User: The target is a DUF6314 domain-containing protein from Alphaproteobacteria.

Target sequence: MSVLDRFEGRWALKRDIFDLDSNWTGKLVGEAVFRRVGDWLELNERGTLKFAGLQAMEATRRYLWTSRDGLIDVHFDDERFFHRFDPSLPVAEASHLCEADLYDVRYVFDDADHWRAEWRVVGPRKDYRMVSRHSR

Starting antibody Fv, numbered sequentially along each chain: VH: QVQLVQSGAEVKKPGASVKVSCKAFGYTLTKFTTHWVRQAPGQGLEWVGWIHRGNGNTNYAQKFQGRVTMTRDTSISTAYMELSRLRSDDTAVYYCAREMIYTGALDIWGQGTMVTVSS VL: DIQMTQSPSSVSASVGDRVTIACRASESVSLKLNWYQQRPGKAPQLLIYAASNLQSGVPSRFSGSGSGTDFTLTINSLQPEDFATYYCQQDKKNSFTFGGGTKLEIK

Backbone model:
């Protein structure tokens, strides 16, 4: 039984985005779908993103997850490594430095059907926080 | 209505400078990064640089480093690009463009400003 | 800087045809690839952002695909207004770059 099994399937996705450079706040409502593709658990996110006073836009993201020794490795859609976390912890933290952008994440597992990823991203063009809430 | 309106065409001699303005309507200039992109006659699009929405920092393409300055006056919602020590191969249409929130796509473009450099 | 190579540099097609335009990056840009349409004498207009998302108001005959280094813009059932020049652009690095353009001409 893989640590990836608990994530497989469809999740309702609600995301709050806080751009600290301009004080924009945005919300995304959509879904996150995890499905097996070969040795990967493929994550596809899709939703409608709305910042106050702007037209709604579609937002999509794709990641590839694998497991090793009870840990989860998250990869970008081109299979480059992103970060690793321990899904057995009620709160798991990870960091990734991409060129000049520092990505910090906290995964919080409230129960089997409710979990969130809390992001802080800081770089030359970025300063934002993001909370992605998953439920089913 | 969201739009960017640029200053009029300029004719300059080699060695001079030009300053192009770009006035934003329908949105707050400090909420979006502003880019400048040029296009020589019959040629493709060439990125010149950006001025960052929040902190006003700039980043320029290497070929323009030392000759270009991007500024803004937020009190009149206007961005500027100044290009110095002009030469004939700087002849181009210069566009300002707004970077979309959440992505680096350029979703609103000015009408362009023709800058002609001739002896 | 990331070099963006478009192919073909020009293409002739008829109204109703399906056309594909390729864009290749010199290194991975993940999904950070945007497409623009420029009609003669006009400013560019955003068509597709983040590889595959249609900008508001863009007809559904346009689609984008790809990730990493290889991307495609597809136009199904060409219309007279689609004869224009198309550019890809990466926003993965802080220094943006455009492809050289693909001119779509009426046959």
């Amino acid at each position: 039984m893989s640590v990836l099994d608990r994530f497989e399937g469809r999740w309702a996705l609600k995301r709050d985005i806080f751009d600290l450079d301009s004080n924009w706040t945005g919300k995304l409502v959509g879904e996150a779908v995890f499905r097996r593709v070969g040795d990967w658990l493929e994550l596809n996110e899709r939703g409608t993103l709305k910042f106050a006073g702007l037209q709604a836009m579609e937002a999509t993201r794709r990641y590839l997850w694998t497991s090793r020794d009870g840990l989860i490795d998250v990869h970008f859609d081109d299979e480059r490594f992103f970060h690793r976390f321990d899904p057995s912890l009620p709160v798991a933290e990870a960091s990734h430095l991409c060129e000049a952008d520092l990505y910090d994440v906290r995964y919080v597992f409230d129960d089997a059907d409710h979990w969130r990823a809390e992001w802080r991203v800081v770089g030359p063009r970025k300063d934002y926080r993001m909370v992605s809430r998953h439920s089913r | 209505q969201v739009q960017l309106v640029q200053s009029g065409a300029e004719v300059k001699k080699p060695g001079a400078s030009v300053k192009v303005s770009c006035k934003a309507f329908g949105y707050t200039l400090t909420k979006f990064t502003t880019h400048w992109v040029r296009q020589a006659p019959g040629q493709g699009l060439e990125w010149v640089g950006w001025i960052h929405r929040g902190n006003g920092n700039t980043n320029y393409a290497q070929k323009f480093q030392g000759r270009v300055t991007m500024t803004r006056d937020t009190s009149i919602s206007t961005a500027y690009m100044e290009l110095s020590r002009l030469r004939s191969d700087d002849t181009a249409v210069y566009y300002c463009a707004r970077e979309m929130i959440y992505t680096g796509a350029l979703d609103i473009w000015g009408q362009g400003t023709m800058v002609t450099v001739s002896s | 800087d990331i070099q963006m190579t478009q192919s073909p540099s020009s293409v002739s097609a008829s109204v109703g045809d399906r056309v594909t335009i390729a864009c290749r990056a010199s290194e991975s840009v993940s999904l950070k690839l945007n497409w623009y349409q420029q009609r003669p004498g006009k400013a560019p207009q955003l068509l597709i952002y983040a590889a595959s998302n249609l900008q508001s108001g863009v007809p559904s005959r346009f689609s984008g695909s790809g990730s990493g280094t290889d991307f495609t813009l597809t136009i199904n059932s060409l219309q007279p207004e689609d004869f224009a020049t198309y550019y890809c652009q990466q926003d993965k690095k802080n220094s943006f770059t455009f492809g050289g353009g693909t001119k779509l001409e009426i046959k």

Advisor: All structures and binding outcomes here are computed predictions, not measurements.

User: What does heavy F32T do?

Advisor: It ranks far worse than the start. Heavy Phe32, in CDR-H1, rests against target Trp24 and Leu54, and threonine is probably too small and polar to cover that hydrophobic patch. The mutant has no reliable pose to confirm this.

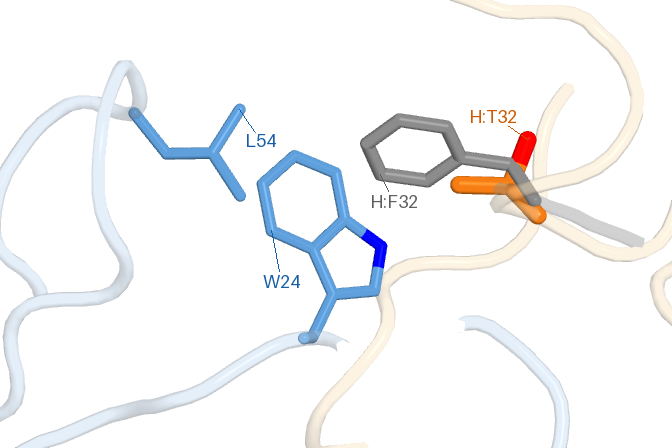
Heavy F32T overlaid on the earlier pose near target Trp24 and Leu54, with the old side chain gray, the new one orange and target residues blue. Here and below, any dashes link polar atoms that lie close in one sampled model; the description keeps to bonds found in a majority of the models.

User: How about heavy R53N+N55S?

Advisor: Predicted affinity decreases. In CDR-H2, Arg53 forms salt bridges with target Asp19 and Asp21 and a hydrogen bond to Ser22, while heavy Asn55 only grazes target Pro124. Losing the positive charge may be the cost, but the mutant's placement is uncertain and neither substitution is isolated.

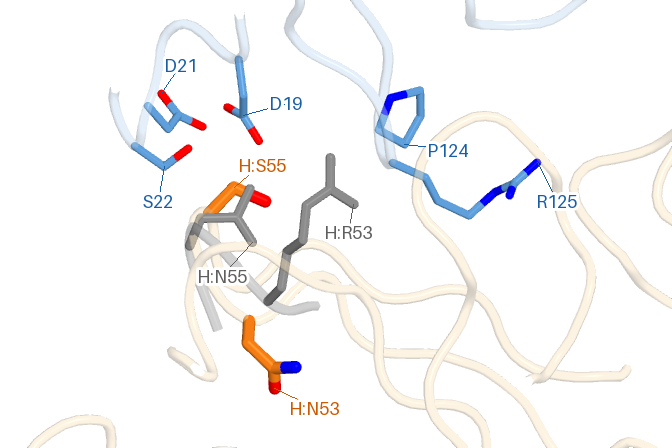
Heavy R53N+N55S with target Asp19, Asp21, Ser22 and Pro124.

User: And light K93Y+N94W?

Advisor: The pair ranks worse. In CDR-L3, Lys93 makes a salt bridge with target Glu99, and light Asn94 touches target Pro124 and hydrogen-bonds to Arg125. The aromatic replacements remove a charge and add bulk. Either could matter, and their contacts cannot be modelled with confidence.

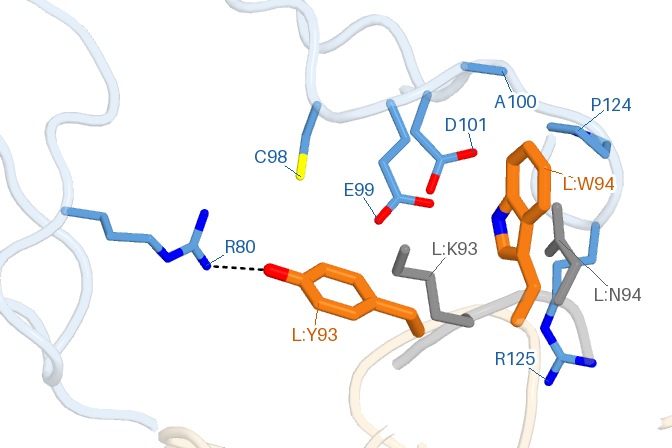
Light K93Y+N94W with target Glu99, Pro124 and Arg125.

User: What happens with light N53D?

Advisor: It is predicted to destabilize the complex. Light Asn53, in CDR-L2, brushes target Glu58, Ala59 and Thr60. Aspartate might be repelled by that glutamate, though there is no dependable structure to check.

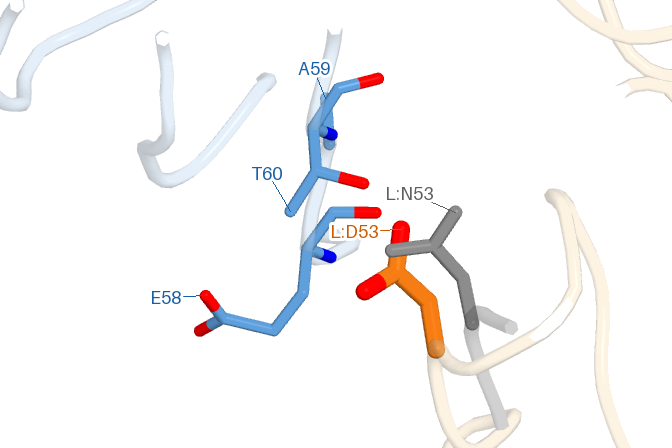
Light N53D beside target Glu58, Ala59 and Thr60.

User: How does heavy H52K fare?

Advisor: It ranks far better and becomes the running best. Heavy His52 lies against target Asp21 and Arg125, hydrogen-bonding to the latter's backbone. Lysine gives up that bond but forms a salt bridge with target Asp21 and lies along Pro124 and Arg125. The backbone of heavy Lys31 also gains a hydrogen bond to target Ser22. A full positive charge probably suits this acidic spot better than a mostly neutral histidine.

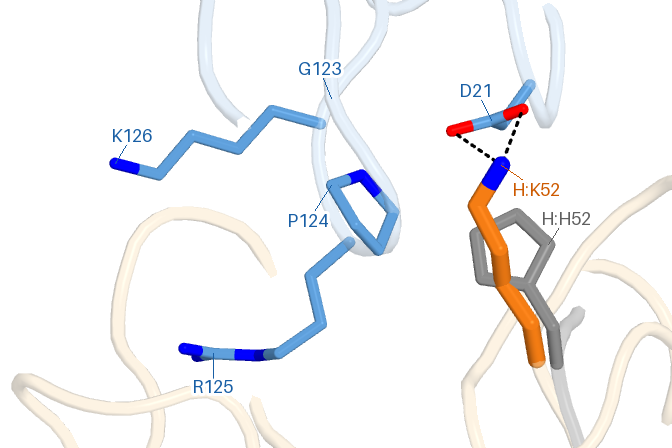
Heavy H52K with target Asp21, Pro124 and Arg125.

User: With that carried forward, what about heavy K31Q?

Advisor: Predicted affinity decreases sharply. Heavy Lys31 sits against target Ser22 and Trp24, hydrogen-bonding to them through its backbone and to the Ser22 backbone through its side chain. The shorter, neutral glutamine may not reproduce that fit, but its position is unresolved.

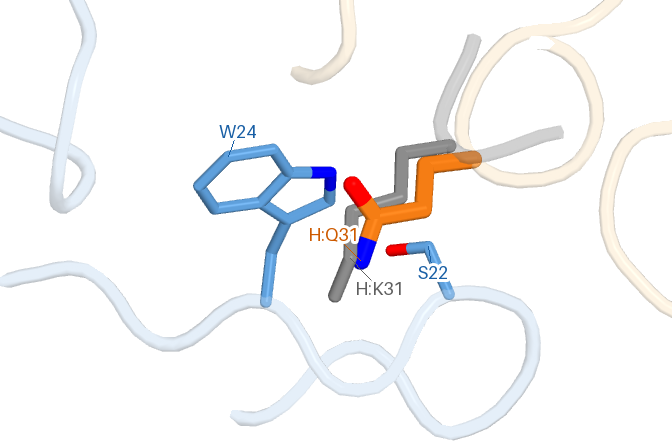
Heavy K31Q beside target Ser22 and Trp24.

User: What comes of heavy R53Q + light N94W?

Advisor: This mutant ranks far worse. It removes the charge that pairs heavy Arg53 with target Asp19 and Asp21, and puts a large ring where light Asn94 meets target Pro124 and Arg125. No trustworthy pose emerges, and the two effects cannot be separated.

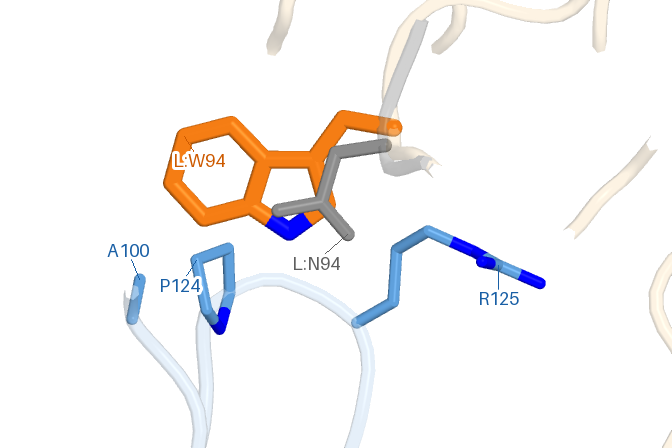
Light N94W overlaid on the earlier pose, near target Ala100, Pro124 and Arg125.

User: And heavy R53H alone?

Advisor: It is predicted to destabilize the complex greatly. Histidine holds no stable contact where arginine bridges target Asp19 and Asp21. Heavy Asn55 picks up a hydrogen bond to target Asp21, but heavy Lys52 loses target Pro124 and heavy Tyr102 loses target Phe51. The aspartates appear to need a long, positive partner.

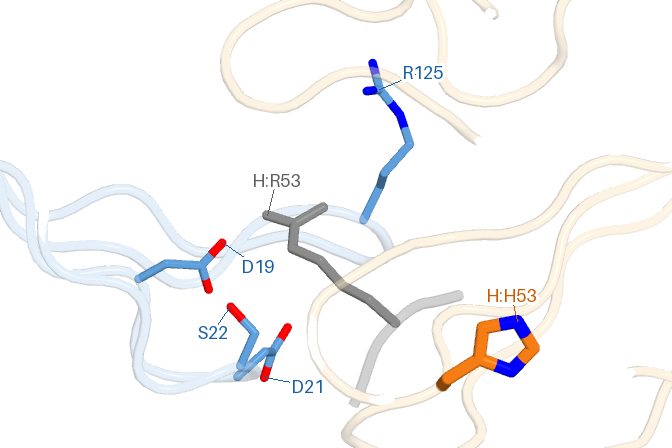
Heavy R53H with target Asp19, Asp21, Ser22 and Arg125.

User: What is the effect of heavy F32I?

Advisor: It ranks worse than the running best. Isoleucine keeps phenylalanine's contact with target Trp24 but not Leu54, and heavy Arg53 loses its salt bridge to target Asp21. Hydrophobicity alone seems insufficient without the ring's reach.

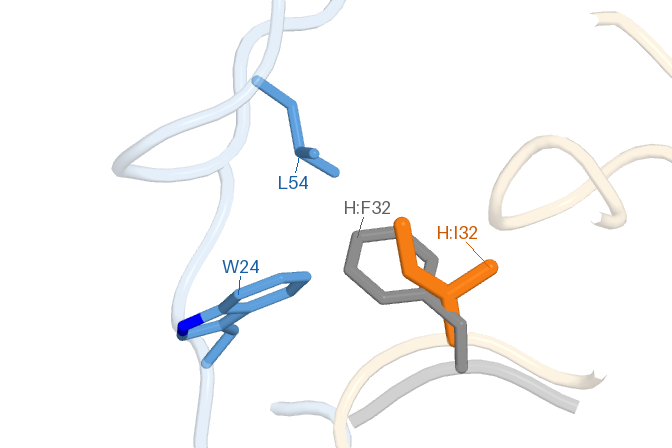
Heavy F32I beside target Trp24 and Leu54.

User: How about heavy T103F + light S28K?

Advisor: Predicted affinity increases, and both substitutions join the running best. In CDR-H3, Thr103 scarcely reaches target Met57, whereas phenylalanine settles against target Ala59. In CDR-L1, Ser28 hydrogen-bonds to target Asp78; lysine bonds to that residue's backbone instead and also touches target Arg80. Elsewhere, heavy Lys52 gains a hydrogen bond to the target Pro124 backbone, while light Tyr49 loses target Met57. Added packing may explain the gain, but neither substitution can be credited alone.

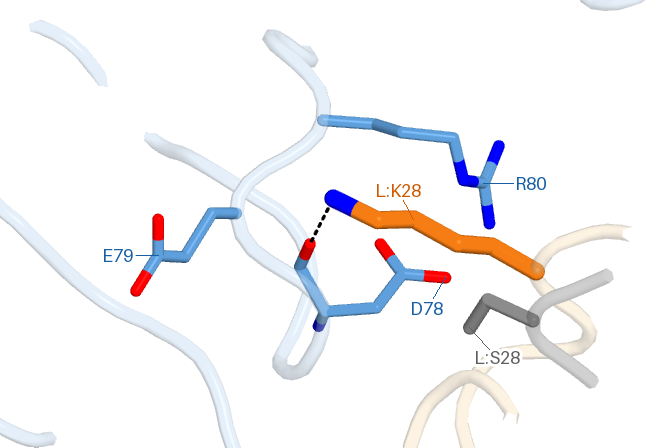
Light S28K with target Asp78, Glu79 and Arg80.

User: What does light D91W do?

Advisor: It ranks far worse. Light Asp91 hydrogen-bonds to target Arg125 through its backbone, which tryptophan could also do, so that contact does not explain the result. The bulk may distort CDR-L3, but the mutant cannot be placed reliably.

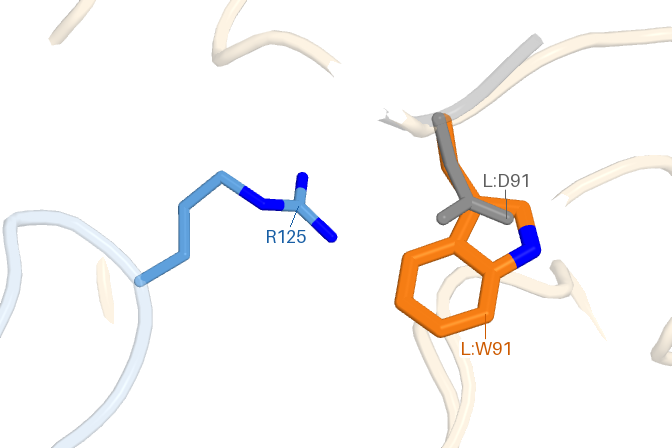
Light D91W beside target Arg125.

User: And heavy G54N?

Advisor: Predicted affinity decreases. Heavy Gly54 only skims target Asp21 and Ser22, while asparagine touches Asp21 and hydrogen-bonds to its backbone. However, heavy Tyr102 loses a hydrogen bond to target Arg15, and light Tyr49 loses packing against target Glu58. Those distant losses may outweigh the local gain.

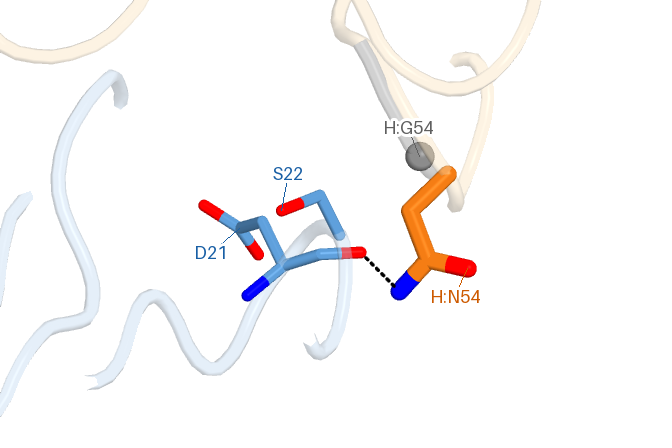
Heavy G54N beside target Asp21 and Ser22.

User: How does heavy R53K compare?

Advisor: It ranks about the same, so arginine stays. Lysine keeps the salt bridge to target Asp19 and still touches Asp21, though without arginine's salt bridge there or its hydrogen bond to the target Arg125 backbone. Alongside the asparagine, glutamine and histidine mutants, this suggests that charge and reach matter most.

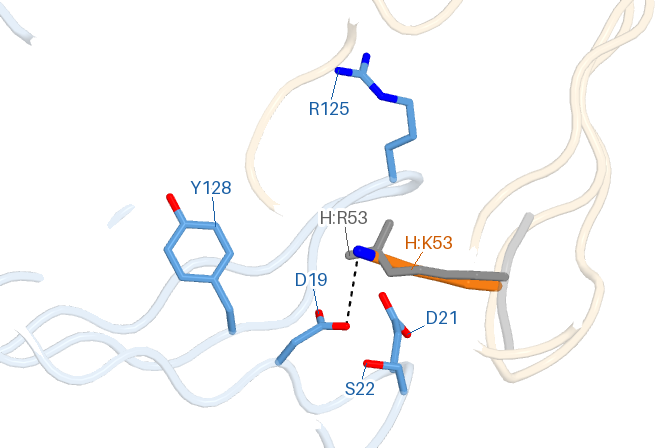
Heavy R53K with target Asp19, Asp21, Ser22 and Arg125.

User: What about light L31N?

Advisor: It is predicted to stabilize the complex greatly and becomes the running best. Light Leu31, in CDR-L1, rests against target Asp77, whereas asparagine touches and hydrogen-bonds to target Arg61. Light Ser30 also switches its hydrogen bond from target Asp77 to Arg61. An amide plausibly suits this charged surface better than leucine, even though light Lys32 now sits near the like-charged target Arg61.

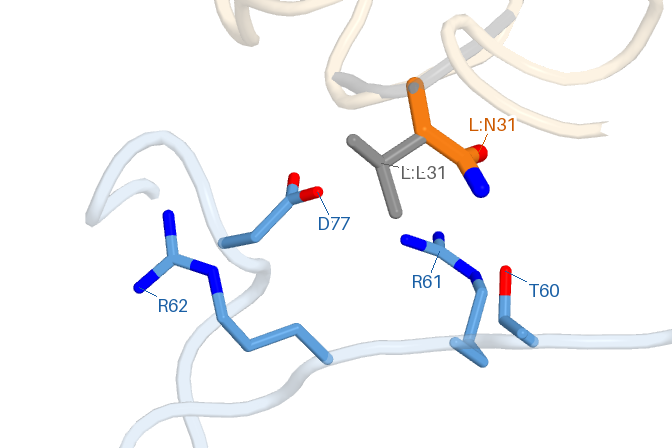
Light L31N with target Thr60, Arg61, Arg62 and Asp77.

User: What happens with light F96D?

Advisor: Predicted affinity is essentially unchanged, and phenylalanine stays. Light Phe96 lies against target Arg125, and aspartate forms a salt bridge with it instead. The backbone hydrogen bond to that arginine shifts from light Asp91 to light Lys93. The new charge pair may only repay the lost packing and the cost of shedding water.

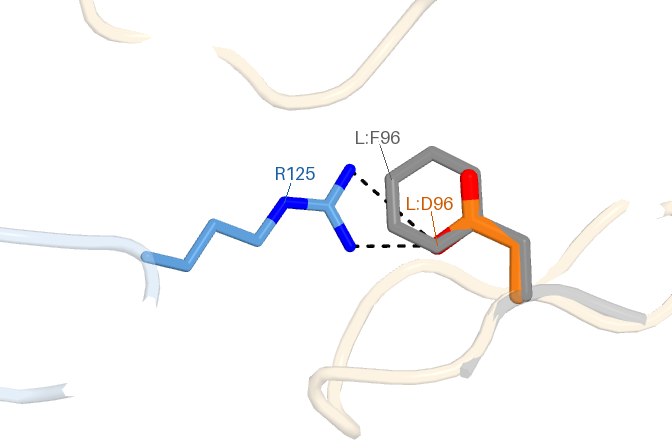
Light F96D beside target Arg125.

User: And light N53A?

Advisor: It ranks worse. In the running best, light Asn53 hydrogen-bonds to target Thr60, while alanine merely touches target Glu58. Heavy Tyr102 also loses its bond to target Arg15. Together with the aspartate mutant, this suggests a preference for a neutral, polar side chain.

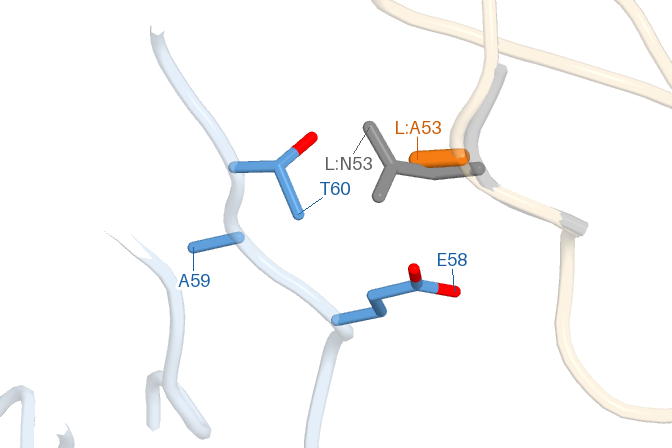
Light N53A beside target Glu58, Ala59 and Thr60.

User: Which design ranks best overall?

Advisor: The one carrying heavy H52K+T103F and light S28K+L31N. It ranks far better than the start, and its interface is predicted with confidence.

Its sequence: VH: QVQLVQSGAEVKKPGASVKVSCKAFGYTLTKFTTHWVRQAPGQGLEWVGWIKRGNGNTNYAQKFQGRVTMTRDTSISTAYMELSRLRSDDTAVYYCAREMIYFGALDIWGQGTMVTVSS VL: DIQMTQSPSSVSASVGDRVTIACRASEKVSNKLNWYQQRPGKAPQLLIYAASNLQSGVPSRFSGSGSGTDFTLTINSLQPEDFATYYCQQDKKNSFTFGGGTKLEIK

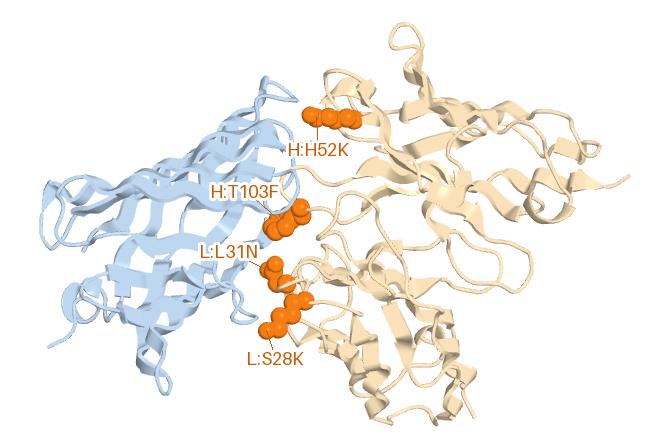
The whole final complex, with the target pale blue, the binder pale orange and side chains that differ from the start as orange spheres.

User: What does this target want from a binder?

Advisor: The predictions favor long, positive side chains at heavy 52 and 53, facing target Asp19 and Asp21. They also favor lysine at heavy 31 against target Ser22 and Trp24, and phenylalanine at heavy 32 spanning target Trp24 and Leu54. Hydrophobic and aromatic residues at heavy 100 to 103 cover the patch around target Phe51 and Met57, although none is tested alone.

On the light chain, they favor neutral, polar residues at 31 and 53, bonding to target Arg61 and Thr60. Light Lys28 is supported only together with heavy Phe103. Target Arg125 pairs with heavy Glu99 and accepts either phenylalanine or aspartate at light 96.

They argue against removing the charge at heavy 31 or 53, shrinking heavy 32, replacing heavy Gly54 with asparagine, and placing bulky aromatics at light 91 or at light 93 and 94 together.